# Substitutions in a minibinder against a Bifidobacterium MerR-family regulator

The target is a DNA-binding transcriptional regulator of the MerR family from Bifidobacterium, and the sequence used may represent only one domain. Its binding site lay mostly on helices near the N-terminus and the loops between them.

Target sequence: MSTQKWHSIGEASLYCGLPESTLRYYEDVGIIEPIARDPQSGHRAYSDADLQSLLIISCLSATGMSLAKMKEYMANRERGKAGASTEIELLQDQKRLLEEEQRFLQAREEYVALKINYWQAVSAGDDAEASRIGSLAEEKVKRLSHWHDSPAPETKPTTKHDISTT

Starting 79-residue minibinder: MFEEYKKIEREADKELNKIYKEKGVTEEEMLEYMRQFVFLFQKGAKIFRKADARGEASEELLEDIRKSYQEFFEELKAQ

This is the structural model for those sequences.
Amino acid sequence: MSTQKWHSIGEASLYCGLPESTLRYYEDVGIIEPIARDPQSGHRAYSDADLQSLLIISCLSATGMSLAKMKEYMANRERGKAGASTEIELLQDQKRLLEEEQRFLQAREEYVALKINYWQAVSAGDDAEASRIGSLAEEKVKRLSHWHDSPAPETKPTTKHDISTT
Amino acid sequence: MFEEYKKIEREADKELNKIYKEKGVTEEEMLEYMRQFVFLFQKGAKIFRKADARGEASEELLEDIRKSYQEFFEELKAQ
Repeated sequence: MSTQKWHSIGEASLYCGLPESTLRYYEDVGIIEPIARDPQSGHRAYSDADLQSLLIISCLSATGMSLAKMKEYMANRERGKAGASTEIELLQDQKRLLEEEQRFLQAREEYVALKINYWQAVSAGDDAEASRIGSLAEEKVKRLSHWHDSPAPETKPTTKHDISTT
Repeated sequence: MFEEYKKIEREADKELNKIYKEKGVTEEEMLEYMRQFVFLFQKGAKIFRKADARGEASEELLEDIRKSYQEFFEELKAQ
């Protein structure tokens, strides 16, 4: 064991923001290299390099990256130029997934905003505006219900939106 | 207060693993629950670290963190 500063699993957990059982699991499945053991206690002893690796894993996990992709990323991390194209592809794939999640989140936020406006119109006694907004909200429901099927539903060319009549 | 806080974390961690076994979750389900728990775990750790650095960590603060974990576990068990 080198004379470098060593950290307990509890300290590593606090540093990287991952539960201790998660740290053990990541070691068990091979995302990180086996952690050194203190020869006197037998406890895991994390180096500064181990902490940096765990920080990277914590960030990748926060993006929603799958276990298999995180493992591949970490396996190539030290290859420099030789591993760069693989790392770029893994991150581009994750970026594309995050962009899809962002579009879905935005669609859900737009629906909530319409429902707020609907109830504001109801509160003001503006029945025509409430009916108009209600029709717009129904189109958003259809889009959200079929999010994984296809692009957004076609916009209907209507001049009047009355929930009771349309 | 650090040791008391770590006890709360370890108890929550143990409870989550017990839930995995009791529900018979798949690996995919376990990873999803683990991701959800990590979010809450990081929030609790941040709250504790800030309070502890200021000398303001208290048993009331620790109990609030413990309750947030318990609420998560009750919701998880109901799924």

The binder's first helix faced the target's Leu14, Glu20 and Ser21. Its second ran from the target's Tyr25 and Leu67, across the Gly17–Leu18–Pro19 loop, to Leu14. Each design was built on the best one so far, called the baseline, and compared with it. Every structure and binding outcome here came from computation rather than experiment.

## L31I/Q42Y

With L31I/Q42Y, the binder was predicted to bind far less readily. On its second helix, Leu31 had rested against the target's Tyr25 and Leu67, while Gln42 hydrogen-bonded to the target's Ser58 and Gly17 backbone. The new design had no reliable docked arrangement. A bulky tyrosine may have crowded the loop, but its effect could not be separated from the isoleucine's.

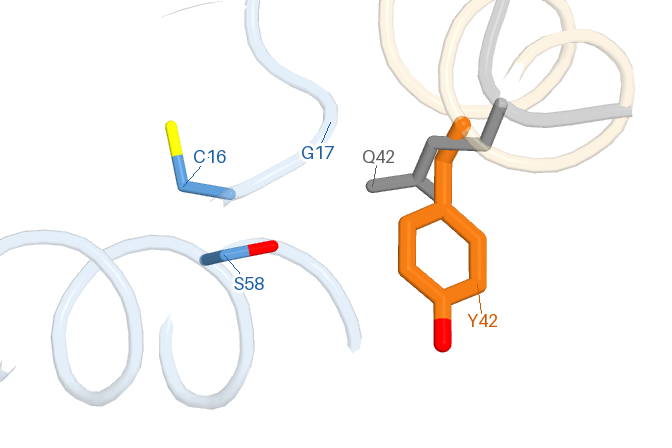
Q42Y beside the target's Cys16, Gly17 and Ser58, with the old side chain gray, the new one orange and target residues blue. In every panel, a dashed line is a polar contact in that particular model; the discussion ignores those that don't recur across predictions.

## K18E

K18E rendered the binder less potent than the baseline in the prediction. Neither side chain at this first-helix position made lasting contact with the target, yet the binder shifted. Its Asn17 lost a hydrogen bond to the target's Ser21, and its Arg35 gained one to the target's Met65 backbone. Any effect of the charge reversal was presumably indirect.

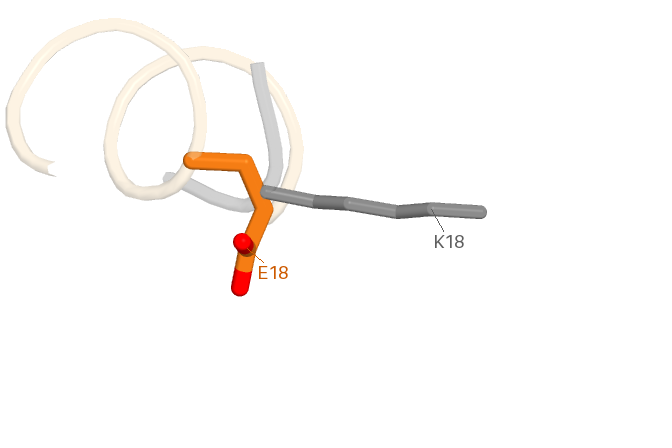
K18E, with no target residue near enough to draw.

## D13E/F41G

For D13E/F41G, predicted affinity worsened sharply. The binder's Asp13 had hydrogen-bonded to the side chain and backbone of the target's Ser21, and its Phe41 had covered the target's Gly17–Pro19 loop. No dependable complex emerged. Glutamate lengthens the acid's reach, while glycine removes the ring and tends to destabilize helices, so either could have contributed.

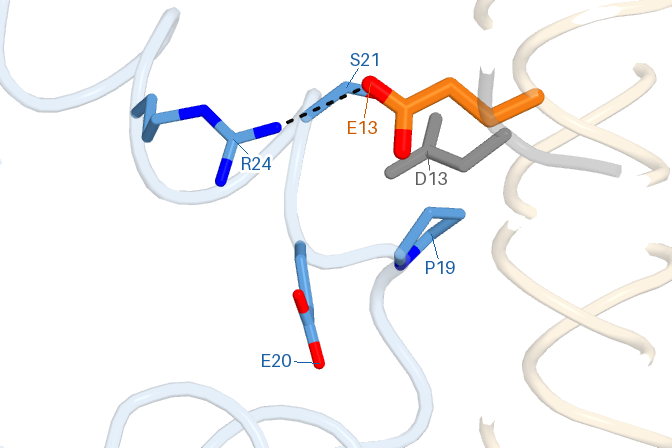
D13E near the target's Pro19, Glu20, Ser21 and Arg24.

## E9R

Carrying E9R, the binder was expected to bind less readily. Glu9, on its first helix, had only grazed the target's Ser13, but with arginine the binder's placement became uncertain. So slight an original contact did not explain the loss.

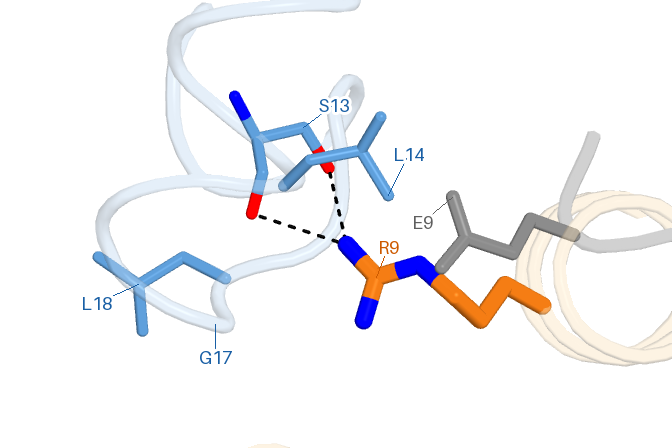
E9R near the target's Ser13, Leu14, Gly17 and Leu18.

## F41N/R49K

F41N/R49K lowered the binder's predicted potency. Asn41 still met the target's Pro19 and hydrogen-bonded to its Gly17 backbone, but lacked the ring's contact with Leu18. Lys49 kept arginine's bond to the target's Leu14 backbone and added one to the Tyr15 backbone.

Elsewhere, the binder's Tyr5 and Phe48 reached the target's Leu14 and its Glu9 bonded to the target's Ser13, while its Gln42 lost the Gly17 bond. The new contacts apparently did not repay what was lost.

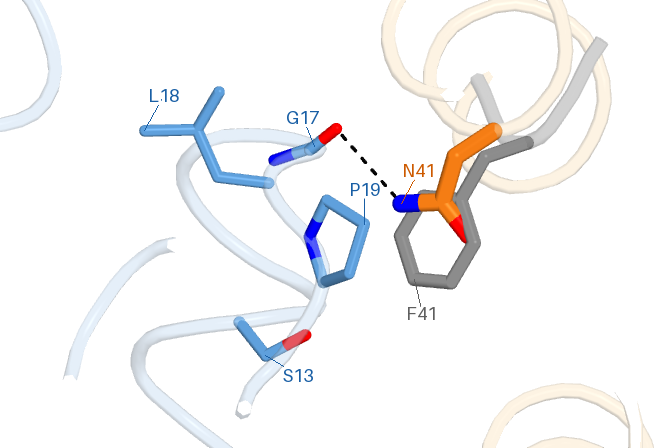
F41N beside the target's Ser13, Gly17, Leu18 and Pro19.

## A45M

With A45M, predicted affinity improved. Ala45, on the binder's second helix, had scarcely reached the target's Leu14, whereas methionine lay against it. The longer nonpolar side chain probably filled spare room, outweighing the loss of the bond between the binder's Asn17 and the target's Ser21. This design became the baseline.

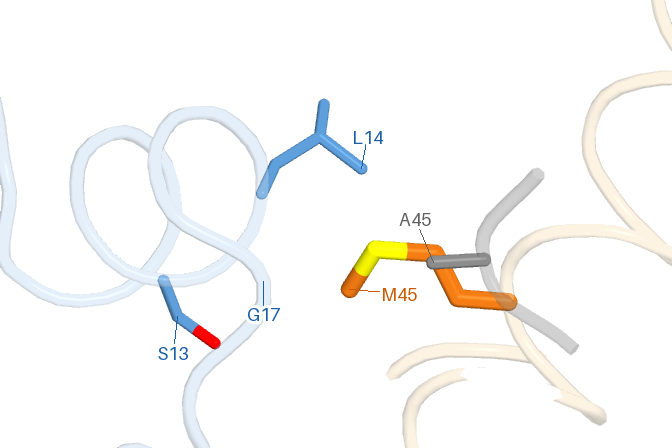
A45M beside the target's Ser13, Leu14 and Gly17.

## M34W/Q42N

After M34W/Q42N, the binder was predicted to bind much less readily, and it could not be placed with confidence. Its Met34 had nestled against the target's Thr22 and Tyr25, and its Gln42 had bonded to the target's Gly17 backbone. Tryptophan may have been too bulky, or asparagine too short.

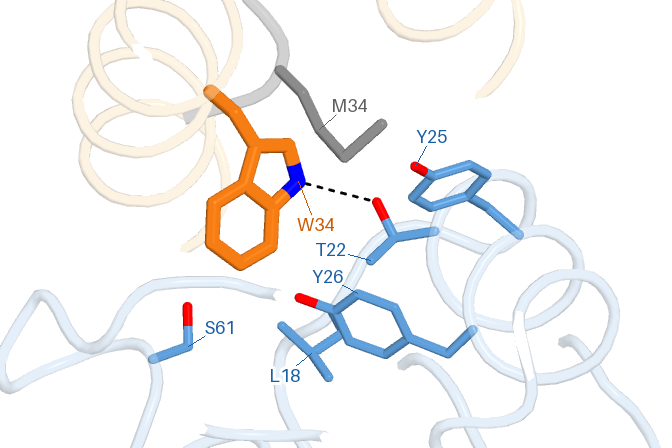
M34W among the target's Leu18, Thr22, Tyr25, Tyr26 and Ser61.

## E9D/F41L

E9D/F41L left the binder far less potent in the model, with no trustworthy docking. The binder's Glu9 had been marginal beside the target's Ser13, whereas its Phe41 had spanned the target's Gly17, Leu18 and Pro19. That made the ring's removal the likelier cause, though this pair alone could not show it.

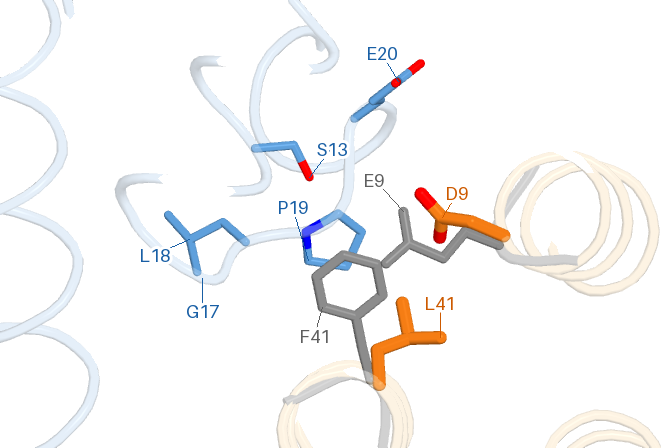
E9D/F41L laid onto the earlier design's pose, near the target's Ser13, Gly17, Leu18, Pro19 and Glu20.

## M30S

For M30S, computed affinity worsened. Met30, on the binder's second helix, had leaned on the target's Tyr25, and serine hydrogen-bonded to it instead. The binder's Glu27 lost its own bond to that tyrosine and its Leu31 lost contact with it, although its Arg35 bonded to the target's Gly64 backbone. The tyrosine ring seemed better served by nonpolar cover.

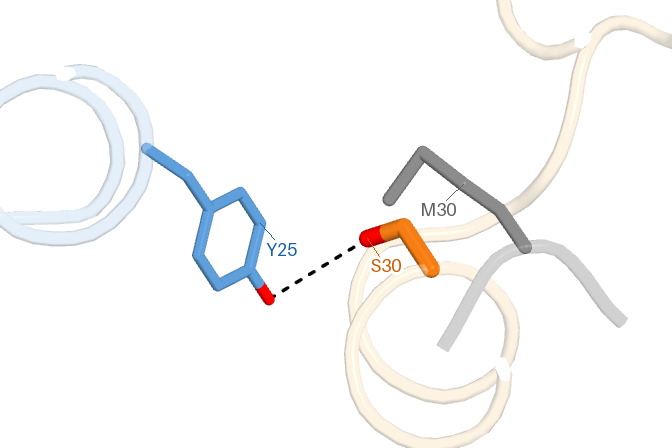
M30S beside the target's Tyr25.

## F41L

With F41L alone, the binder was expected to bind far less readily, and no credible bound position remained. This substitution was therefore sufficient for a large loss without E9D. Leucine is also hydrophobic, so the flat, broad shape of phenylalanine probably mattered against the target's Gly17–Pro19 loop. The earlier Asn41 design had stayed docked, perhaps helped by its backbone bond or by Lys49.

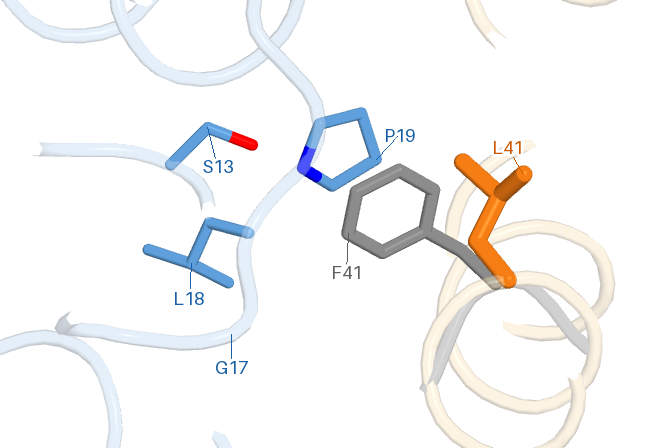
F41L laid onto the earlier design's pose, near the target's Ser13, Gly17, Leu18 and Pro19.

## M45L

M45L rendered the binder more potent in the prediction. Leucine only brushed the target's Leu14 and Gly17, where methionine had sat firmly against Leu14. The binder's Lys6 gained contact with that leucine as its Arg49 side chain lost it, and its Asp13 came close to the target's like-charged Glu20. These contacts did not clearly explain the gain, though leucine may have suited the helix or its seating better. Leu45 was carried forward.

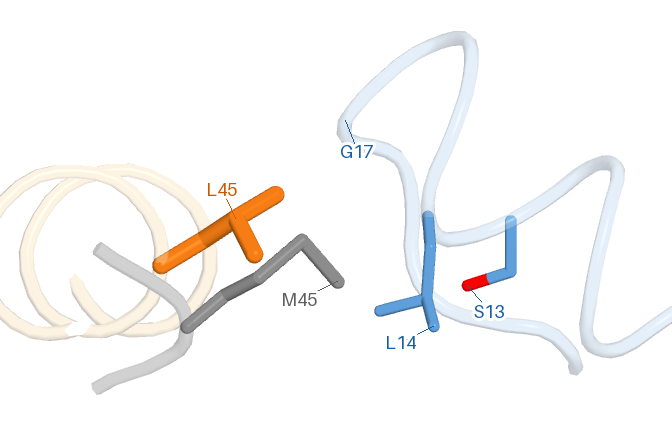
M45L beside the target's Ser13, Leu14 and Gly17.

## M34I

With M34I, predicted affinity fell. Isoleucine still met the target's Thr22 and Tyr25, but the surroundings changed. The binder lost its Arg10 salt bridge to the target's Glu20 and its Lys6 contact with the target's Leu14, and its Glu27 held the target's Tyr25 through a backbone bond instead. Its Glu28 and Leu31 newly reached the target's Leu67 backbone and Met70, respectively. A rigid, branched side chain may have tilted the binder where flexible methionine had fitted.

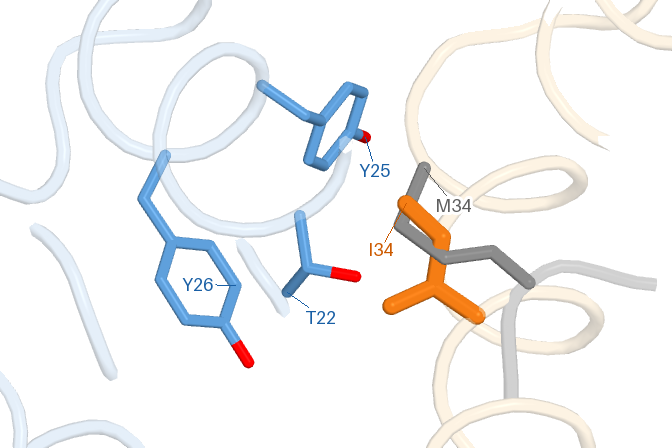
M34I beside the target's Thr22, Tyr25 and Tyr26.

## F2R

Bearing F2R, the binder was predicted to bind about as readily as before. Phe2, at the start of its first helix, had touched the target's Leu14, while arginine found no stable partner. That peripheral contact appeared dispensable. The baseline was unchanged and kept Phe2.

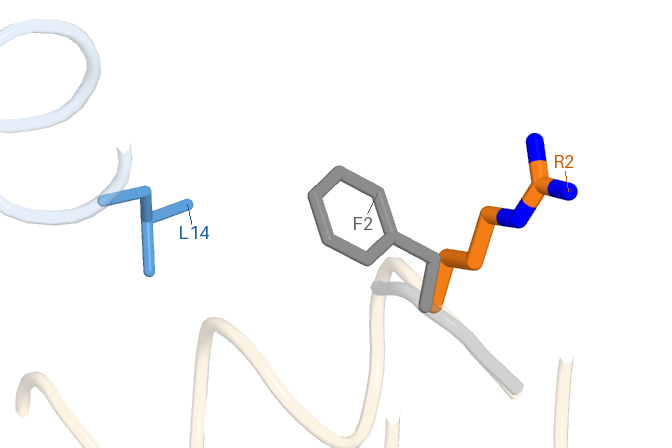
F2R near the target's Leu14.

## F41E/L45A

F41E/L45A made the binder far less potent by prediction, leaving its position unresolved. The pair put a charge where the binder's Phe41 had covered the target's largely nonpolar loop, and removed Leu45's light contact with the target's Leu14 and Gly17. Alanine had been compatible with docking in the starting design, so glutamate was the stronger suspect.

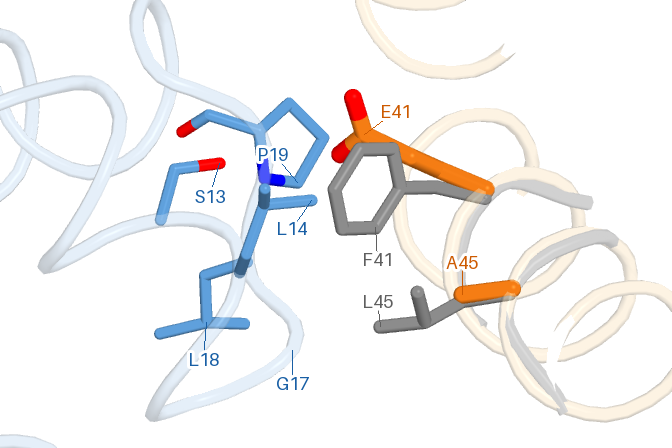
F41E/L45A laid onto the earlier design's pose, near the target's Ser13, Leu14, Gly17, Leu18 and Pro19.

## N17Q/L31V

For N17Q/L31V, predicted affinity improved. The binder's Asn17 had by then been only glancing off the target's Ser21, whereas the longer glutamine lay against it and restored a hydrogen bond. The smaller Val31 kept leucine's contacts with the target's Tyr25 and Leu67.

The binder's Met34 also reached the target's Tyr26, and its Asp13 no longer crowded the target's Glu20. Both substitutions entered the baseline, and neither could be credited alone.

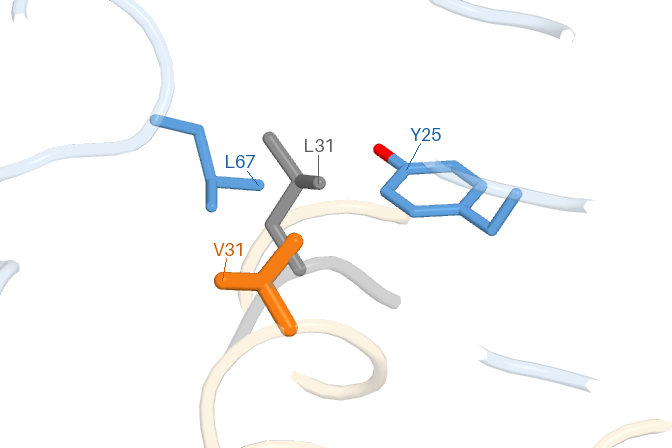
L31V beside the target's Tyr25 and Leu67.

## V31M/M34V

With V31M/M34V, the binder was modelled as binding far less readily. Met31 gave up valine's packing with the target's Tyr25 and Leu67 for contacts with its Tyr26 and Met70 and a backbone bond to Tyr25. Val34 kept the target's Thr22 and Tyr25 but missed Tyr26.

The binder's Glu27 swapped its Tyr25 bond for contact with the target's Leu67, and its Arg35 reached the target's Ser61 and Gly64. As with M34I, the binder's Lys6 left the target's Leu14, suggesting that branching at position 34 disturbed the seating, although Met31 may have contributed.

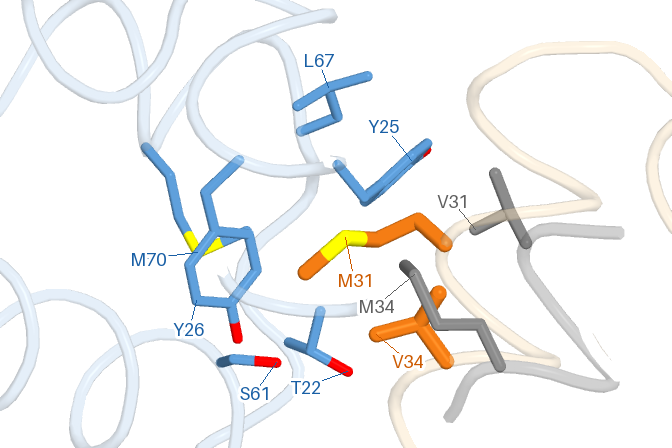
V31M/M34V among the target's Thr22, Tyr25, Tyr26, Ser61, Leu67 and Met70.

## R49I

R49I reduced the binder's expected potency. Arg49, on its second helix, had hydrogen-bonded to the target's Leu14 backbone. An isoleucine side chain cannot make that bond, and this one hardly reached the residue. The binder's Lys6 also lost contact there. A long hydrogen-bond donor seemed to suit this edge, consistent with lysine's having kept the bond earlier.

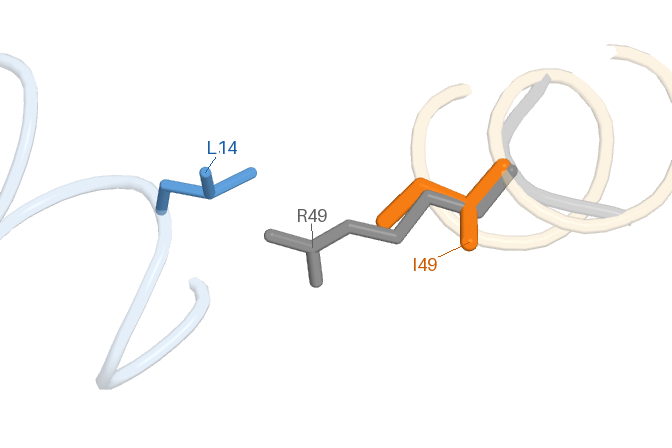
R49I near the target's Leu14, with the old binder laid onto the new pose.

## The resulting design and what the target favors

The best design carried N17Q/L31V/A45L relative to the start. It was predicted to bind far better than the starting binder, with a confidently modelled interface.

Final sequence: MFEEYKKIEREADKELQKIYKEKGVTEEEMVEYMRQFVFLFQKGLKIFRKADARGEASEELLEDIRKSYQEFFEELKAQ

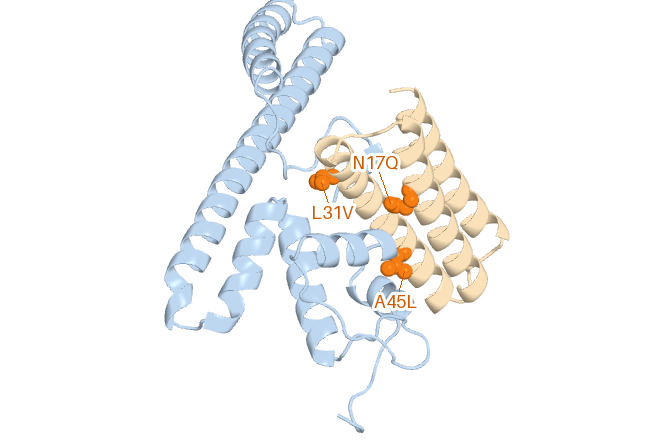
The whole final complex, with the target pale blue, the binder pale orange and side chains that differ from the start as orange spheres.

The predictions favored an aromatic ring at binder position 41 over the target's Gly17–Pro19 loop, flanked by the binder's Phe37, Val38 and Gln42. Every design that replaced Phe41 fared worse, and leucine alone caused a large loss. Both designs replacing Gln42 also fared far worse, though each carried another substitution.

Around the target's Thr22, Tyr25 and Tyr26, the models preferred flexible, nonpolar methionines at binder positions 30 and 34, with the binder's Glu27 bonding to Tyr25. Valine at 31 did well alongside Gln17. Near the target's Leu14, they favored leucine at binder position 45 over methionine, methionine over alanine, and arginine over isoleucine at 49. Position 2 tolerated arginine.

On the first helix, the favored design held the target's Ser21 with Asp13 and Gln17 and paired Arg10 with the target's Glu20. The predictions argued against serine at binder position 30, β-branched side chains at 34, and the charge reversals at 9 and 18, even though those two positions made little or no direct contact.